# A nanobody against a DUF3892 domain-containing protein

The starting design is a nanobody that lays all three of its CDR loops, and a little framework, against a DUF3892 domain-containing protein from Gammaproteobacteria.

Target sequence: MEDFYISAIKMDSNNQHIEFVKVHENLGKKIGPGTVNSRAFVGELIRKGKAEFKTITYNKEKKSWSVGAKVEVMTDDFITTDPNKTKHDNLGNLPTFI

Starting design: QVQLVESGGGLVQPGGSLRLSCAASGFTFSDHAMTWVRQAPGKGPEWIAVIFRKGSTYRTDSTKGRFTISRDNAKNTLYLQMTSLKPEDTALYYCAKGFALYPDSKYRGPGTQVTVSS

Here is the predicted structure of the unmutated complex.
Amino acid sequence: MEDFYISAIKMDSNNQHIEFVKVHENLGKKIGPGTVNSRAFVGELIRKGKAEFKTITYNKEKKSWSVGAKVEVMTDDFITTDPNKTKHDNLGNLPTFI
Amino acid sequence: QVQLVESGGGLVQPGGSLRLSCAASGFTFSDHAMTWVRQAPGKGPEWIAVIFRKGSTYRTDSTKGRFTISRDNAKNTLYLQMTSLKPEDTALYYCAKGFALYPDSKYRGPGTQVTVSS
Repeated sequence: MEDFYISAIKMDSNNQHIEFVKVHENLGKKIGPGTVNSRAFVGELIRKGKAEFKTITYNKEKKSWSVGAKVEVMTDDFITTDPNKTKHDNLGNLPTFI
Repeated sequence: QVQLVESGGGLVQPGGSLRLSCAASGFTFSDHAMTWVRQAPGKGPEWIAVIFRKGSTYRTDSTKGRFTISRDNAKNTLYLQMTSLKPEDTALYYCAKGFALYPDSKYRGPGTQVTVSS
């Protein structure tokens, strides 16, 4: 199973859906640079069992990443770290990117 | 620094086949997923396929039966085998380091043109 991390989100123009996410490769002892991918693409990979994603957050004071929760896909293509509660995208408090 | 150079494009008639190559240097090729993307004139980029570092692949449904991604880690080379080519496959094809739907220019090659026309 291939492992990836999500560090940031970008909402669609209506602020209804995560449109894009910033994805990082898990290189073992380090984390690769962030690349832009669509929410739909991430959801498809999760649904088909091709990849696993977890959230990550960067602490600038400690200059280190903290690994968060596993990302799941719901039946309506929402992605969430809390699949049992909402029909909305929810990756916690990840920062947005432009 | 990452260097990716695509080759194998050209003019081909509908129904034809092409094999694209992507020569990689400046990074440990076998440690990374690799991606093919295409961009037709006047359109945004379209992701085609990814091959993961452990060798599994995933490809877009629209080309699933016609395009096959592969890699040769000993040669630091990524491939895209294209068959049954159609005019709508006409595009600039480029490879990218990593899992990237929208690769940054520093992580992708300049591309190779594929033109499918009678």

Numbering runs sequentially along each chain, without an antibody scheme. The binder's Phe99, in CDR3, sits in a hydrophobic patch formed by target Phe4, Val23, Phe41, Leu45 and Phe53. From CDR2, Phe52 and Tyr58 cover the patch's edge, while CDR1 meets target Glu25 and Leu27.

All structures and changes in binding are computational predictions, unconfirmed by measurement. Each mutant is made from the running best and compared with it.

## CDR3 and CDR1

The first mutant changes leucine 101 to proline in CDR3, and predicted affinity increases. Leu101 makes backbone hydrogen bonds to target Val36 and Asn37 and leans against Phe41, whereas proline only grazes target Ser38. Lost contacts do not explain a gain, but the ring may hold the loop in a useful shape. Pro101 is carried forward.

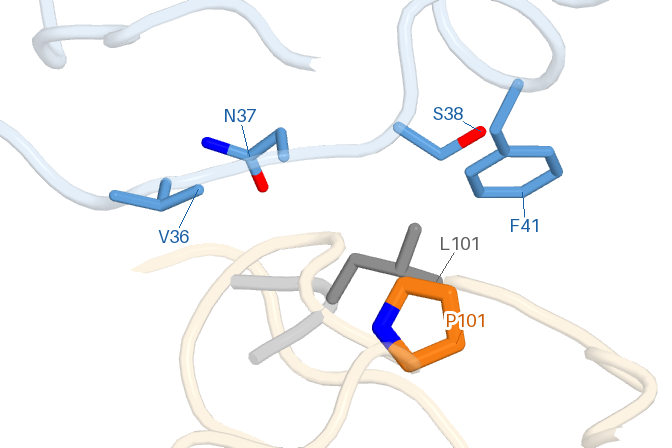
Leucine 101 (gray, as for all old side chains) to proline (orange, as for all new ones), with target Val36, Asn37, Ser38 and Phe41 (blue). In every panel, a dashed line is a polar contact in that particular model; a bond that most other predictions lack is treated as absent in the text.

Aspartate 31 to isoleucine in CDR1, together with phenylalanine 99 to leucine, comes out ahead in the prediction. Ile31 offers target Leu27 a nonpolar partner in place of a charged one. Leu99 keeps the hydrophobic patch but lets go of target Asn37. This mutant alone cannot divide the credit, and both replacements enter the running best.

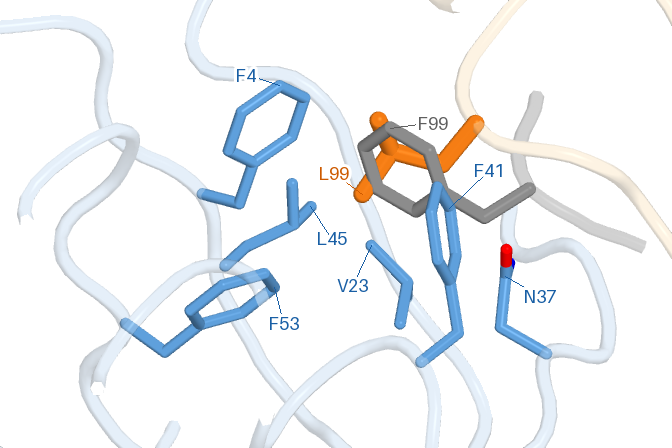
Phenylalanine 99 to leucine, among target Phe4, Phe41, Leu45 and Phe53.

## CDR2 and the target's N-terminus

For arginine 53 to tyrosine, the predicted effect is negative. Either residue only brushes target Glu2, so direct contacts say little, although the neighboring binder Lys54 loses its packing against that glutamate. Arg53 stays.

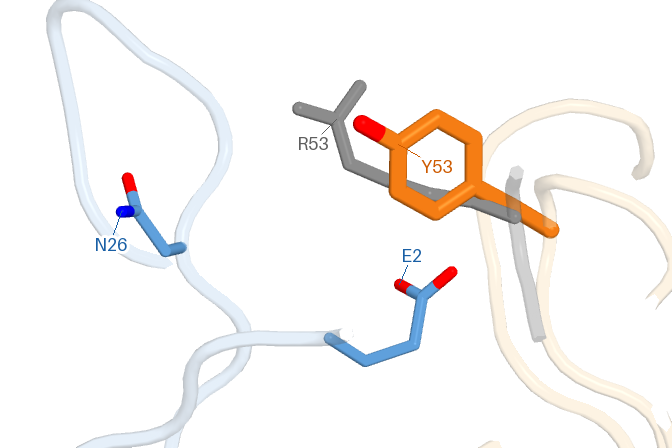
Arginine 53 to tyrosine, near target Glu2 and Asn26.

Changing phenylalanine 52 to aspartate decreases predicted affinity. The ring lies against target Glu2, Phe4, Leu45 and Lys50; aspartate reaches only Met1 and Glu2, hydrogen-bonding to the latter's backbone. That bond probably cannot repay the lost hydrophobic contact.

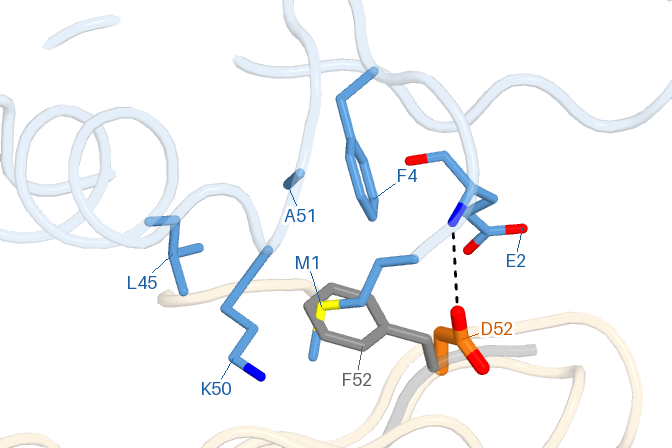
Phenylalanine 52 to aspartate, with target Met1, Glu2, Phe4 and Leu45.

A mutant combining valine 50 to alanine with arginine 53 to serine is expected to be a weaker binder. Binder position 50 remains marginal, while Ser53 hydrogen-bonds to target Glu25. The pose shifts, and binder His32 loses target Glu25 and Leu27. Neither replacement can be blamed alone, and neither is kept.

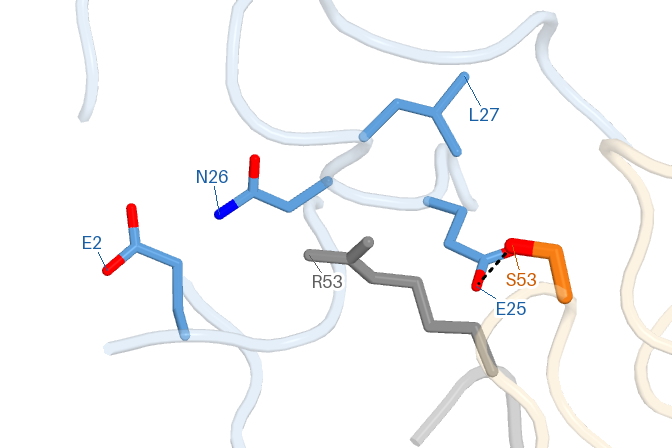
Arginine 53 to serine, beside target Glu25, Asn26 and Leu27.

With phenylalanine 52 to arginine, predicted affinity decreases sharply. Arginine forms a salt bridge with target Asp3 and still meets Phe4, but leaves Glu2, Leu45 and Lys50. A complementary charge seems a poor substitute for the ring's fit.

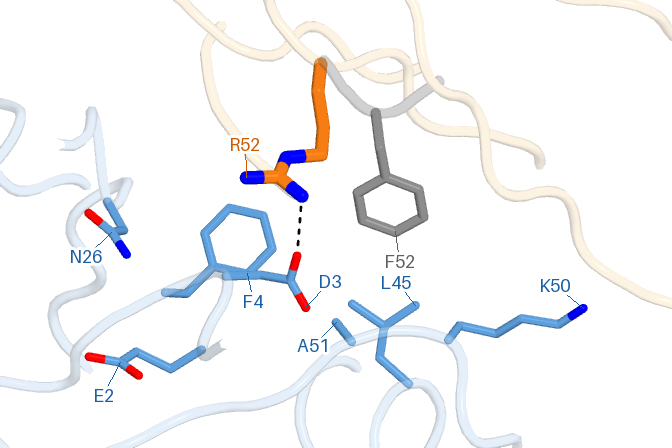
Phenylalanine 52 to arginine, with target Asp3, Phe4 and Leu45.

## CDR3 at the hydrophobic patch

Leucine 99 to valine comes out behind in the prediction. Valine retains target Phe4 and Phe41 but loses Leu45 and Phe53, suggesting that its shape covers the patch less well.

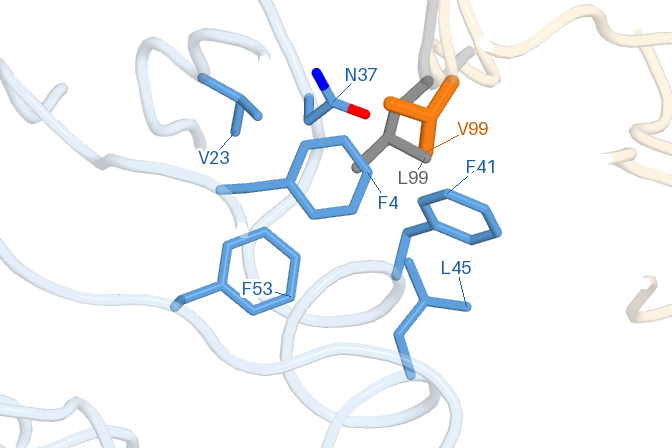
Leucine 99 to valine, facing target Phe4, Phe41, Leu45 and Phe53.

Replacing alanine 100 with isoleucine leaves predicted affinity about the same. Contact moves from target Phe41 to Thr35, apparently an even trade, and the running best keeps alanine.

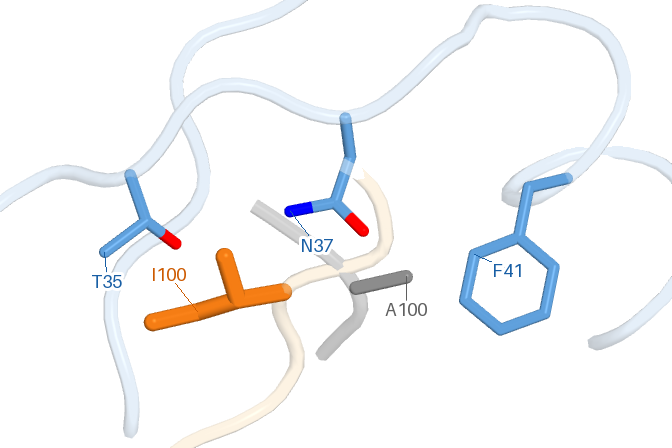
Alanine 100 to isoleucine, with target Thr35, Asn37 and Phe41.

Changing leucine 99 back to phenylalanine has a negative predicted effect. The ring adds target Val23, Asn37 and Val42 to leucine's contacts, so touching more is not sufficient. Binder His32, Trp47 and Phe52 each lose some packing, perhaps to accommodate it. Because Ile31 is unchanged, this mutant isolates a preference for leucine over phenylalanine.

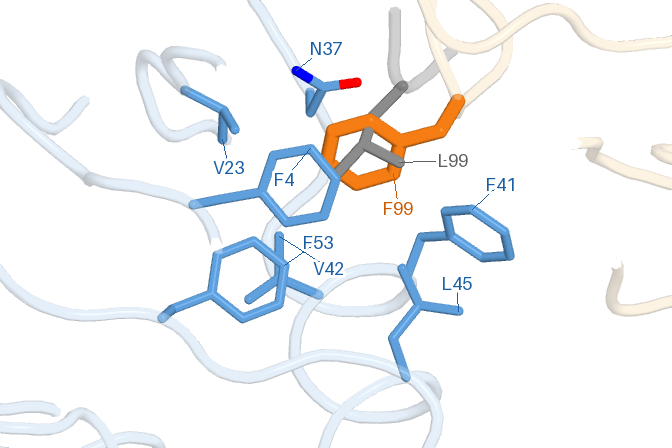
Leucine 99 to phenylalanine, among target Phe4, Val23, Phe41 and Val42.

## CDR2 and the target's helix

Phenylalanine 52 to tyrosine is expected to give a weaker binder. Tyrosine hydrogen-bonds to the backbone of target Lys50 but no longer rests against Leu45 or Lys50. A polar bond again appears to cost more useful nonpolar contact.

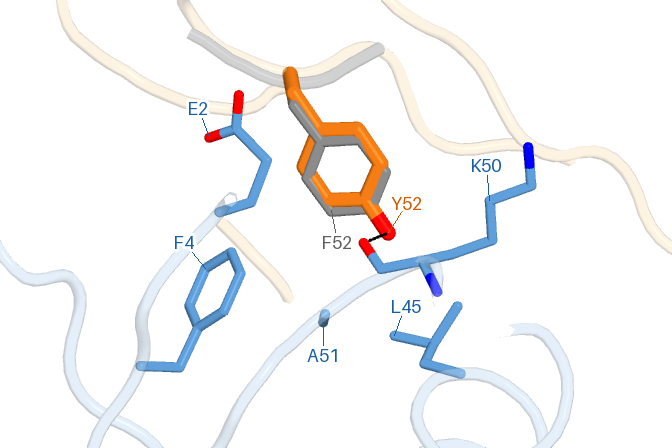
Phenylalanine 52 to tyrosine, with target Phe4, Leu45 and Lys50.

The predicted effect of tyrosine 58 to arginine is strongly negative. Tyr58 hydrogen-bonds to target Glu44 and lies along Leu45, Lys48 and Lys50, of which arginine keeps only Lys50. Losing the helix probably matters, as may bringing a positive charge near the target's lysines. The running best is unchanged.

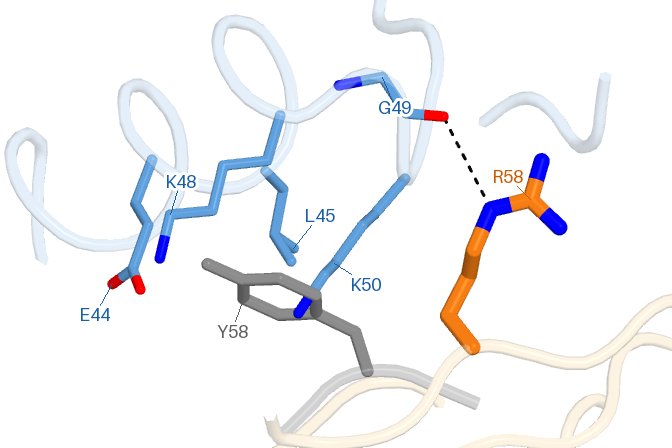
Tyrosine 58 to arginine, alongside target Glu44, Leu45, Lys48 and Lys50.

## The patch and its borders

When leucine 99 changes to proline, predicted affinity increases. Proline keeps target Phe4 and Phe53 and exchanges Phe41 and Leu45 for Val23 and Asn37. Elsewhere, binder Ala33, Trp47 and Val50 gain contact with target Phe4, Ser38 and Phe41, respectively. Since valine falls behind, smallness alone is an unlikely reason; the compact ring may both seat well and restrain CDR3. This mutant becomes the running best.

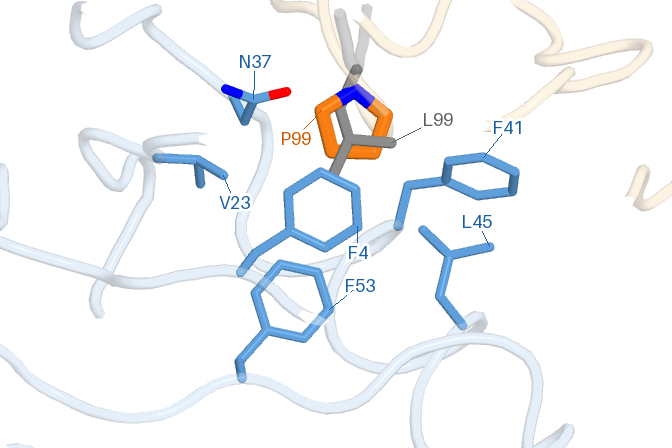
Leucine 99 to proline, among target Phe4, Val23, Asn37 and Phe53.

Proline 101 to aspartate comes out behind in the prediction. Where proline skims target Val36 through Ser38, aspartate hydrogen-bonds to Ser38 and meets Phe41. However, the new contacts of binder Ala33 and Trp47 disappear, consistent with Pro101 helping to position the wider interface.

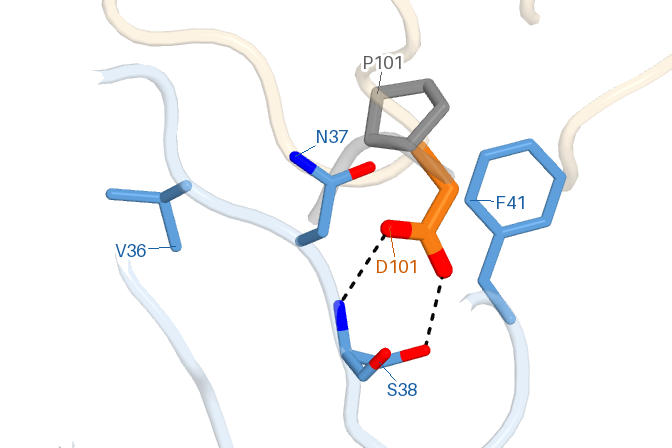
Proline 101 to aspartate, near target Ser38 and Phe41.

Predicted affinity decreases with phenylalanine 52 to tryptophan in CDR2. The larger ring keeps most contacts but loses target Ala51. Binder Arg53 also loses a salt bridge to target Glu25, and binder Lys54 releases target Glu2, so the extra bulk may displace the loop.

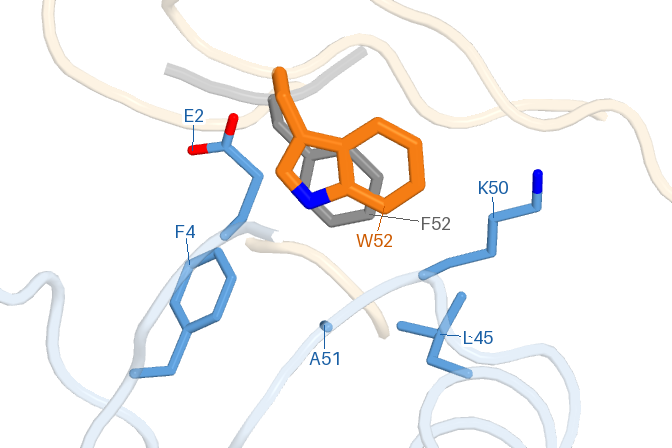
Phenylalanine 52 to tryptophan, with target Glu2, Phe4, Lys50 and Ala51.

At the base of CDR3, lysine 97 to asparagine has a negative predicted effect. Both residues scarcely reach target Thr35, and although binder Val50 parts from target Phe41, the contacts offer no clear explanation.

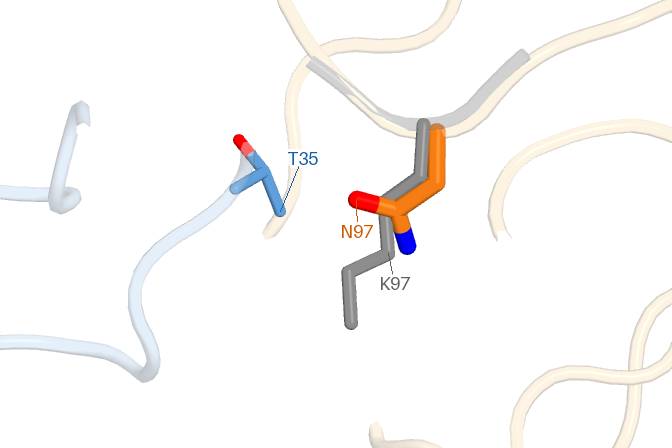
Lysine 97 to asparagine, near target Thr35.

Proline 101 to isoleucine is expected to give a much weaker binder. Isoleucine gains a backbone hydrogen bond to target Asn37 and contact with Phe41, while binder Ala33, Trp47 and Phe52 lose packing. As with leucine and aspartate, local contacts seem worth less than proline's backbone constraint.

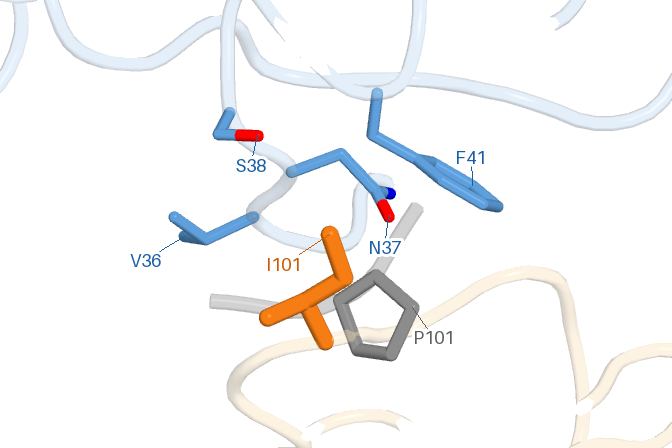
Proline 101 to isoleucine, beside target Asn37 and Phe41.

## CDR2 and CDR3 together

Pairing phenylalanine 52 to arginine with proline 101 to phenylalanine puts the mutant far behind in the prediction. Arg52 trades the ring's contacts for a salt bridge with target Asp3, Phe101 settles against target Ser38 and Phe41, and the pose shifts. Arg52 is unfavorable alone in an earlier mutant, but the share due to Phe101 is unknown.

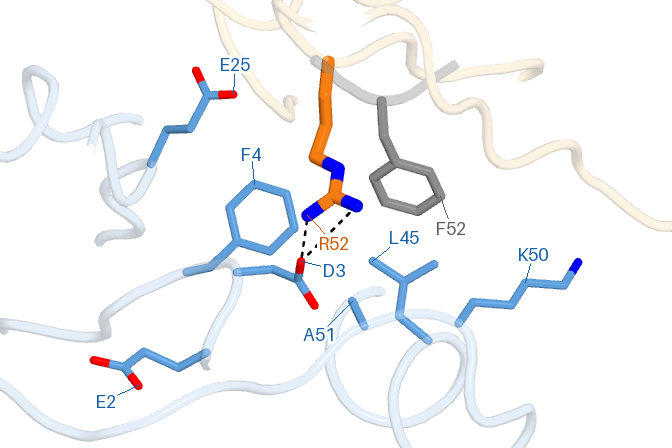
Phenylalanine 52 to arginine, with target Glu2, Asp3, Phe4 and Leu45.

For valine 50 to lysine with proline 101 to glycine, predicted affinity decreases greatly. The complex cannot be placed reliably, so the new contacts are unknown. A charge where valine meets target Phe41 could be responsible, as could a more flexible CDR3.

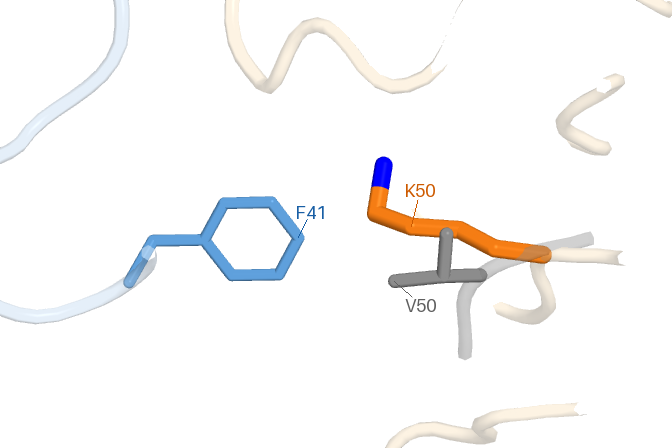
Valine 50 to lysine, with target Phe41.

Serine 56 to tyrosine with alanine 100 to glutamine has a strongly negative predicted effect. In the running best, Ser56 hydrogen-bonds to target Glu2, and Ala100 nestles against target Asn37, Phe41 and Val42. Larger side chains might crowd these sites, but no trustworthy arrangement emerges, and the two effects cannot be separated.

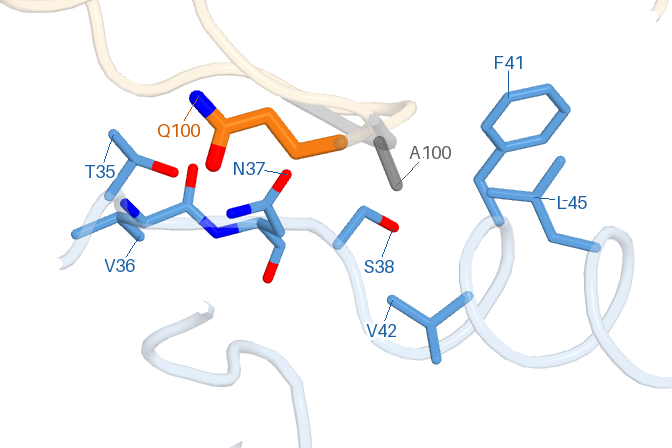
Alanine 100 to glutamine, laid onto the earlier design's pose, with target Asn37, Ser38, Phe41 and Val42.

## The whole interface

The best design overall carries Ile31, Pro99 and Pro101. It comes out far ahead of the start in the prediction, and its interface is modelled with moderate confidence.

Final design: QVQLVESGGGLVQPGGSLRLSCAASGFTFSIHAMTWVRQAPGKGPEWIAVIFRKGSTYRTDSTKGRFTISRDNAKNTLYLQMTSLKPEDTALYYCAKGPAPYPDSKYRGPGTQVTVSS

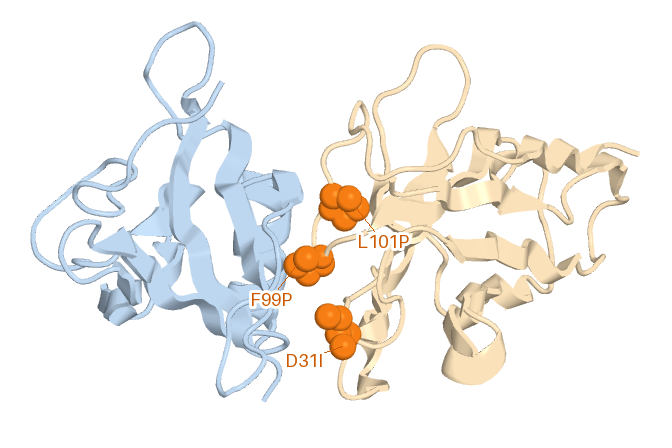
The final complex, with the target pale blue, the binder pale orange and the side chains that differ from the start as orange spheres.

The predictions favor a compact, probably stiff CDR3. Pro99 occupies the hydrophobic patch, Pro101 is preferred despite little direct contact, and binder Ala100 and Tyr102 pair their backbones with target Ser38 and Val36. In CDR2, they favor phenylalanine at 52, spanning target Phe4 and Leu45, and tyrosine at 58 along the helix. Binder Arg53, Lys54 and Ser56 supply polar partners for target Glu25 and Glu2. Binder Ile31 meets target Leu27, though its separate benefit is untested.

The predictions disfavor charge, an added hydroxyl or a larger ring at binder position 52, arginine at 58, phenylalanine or valine at 99, and giving up proline at 101. Against this target, a new hydrogen bond or salt bridge does not appear to make up for disturbed nonpolar packing or loop shape.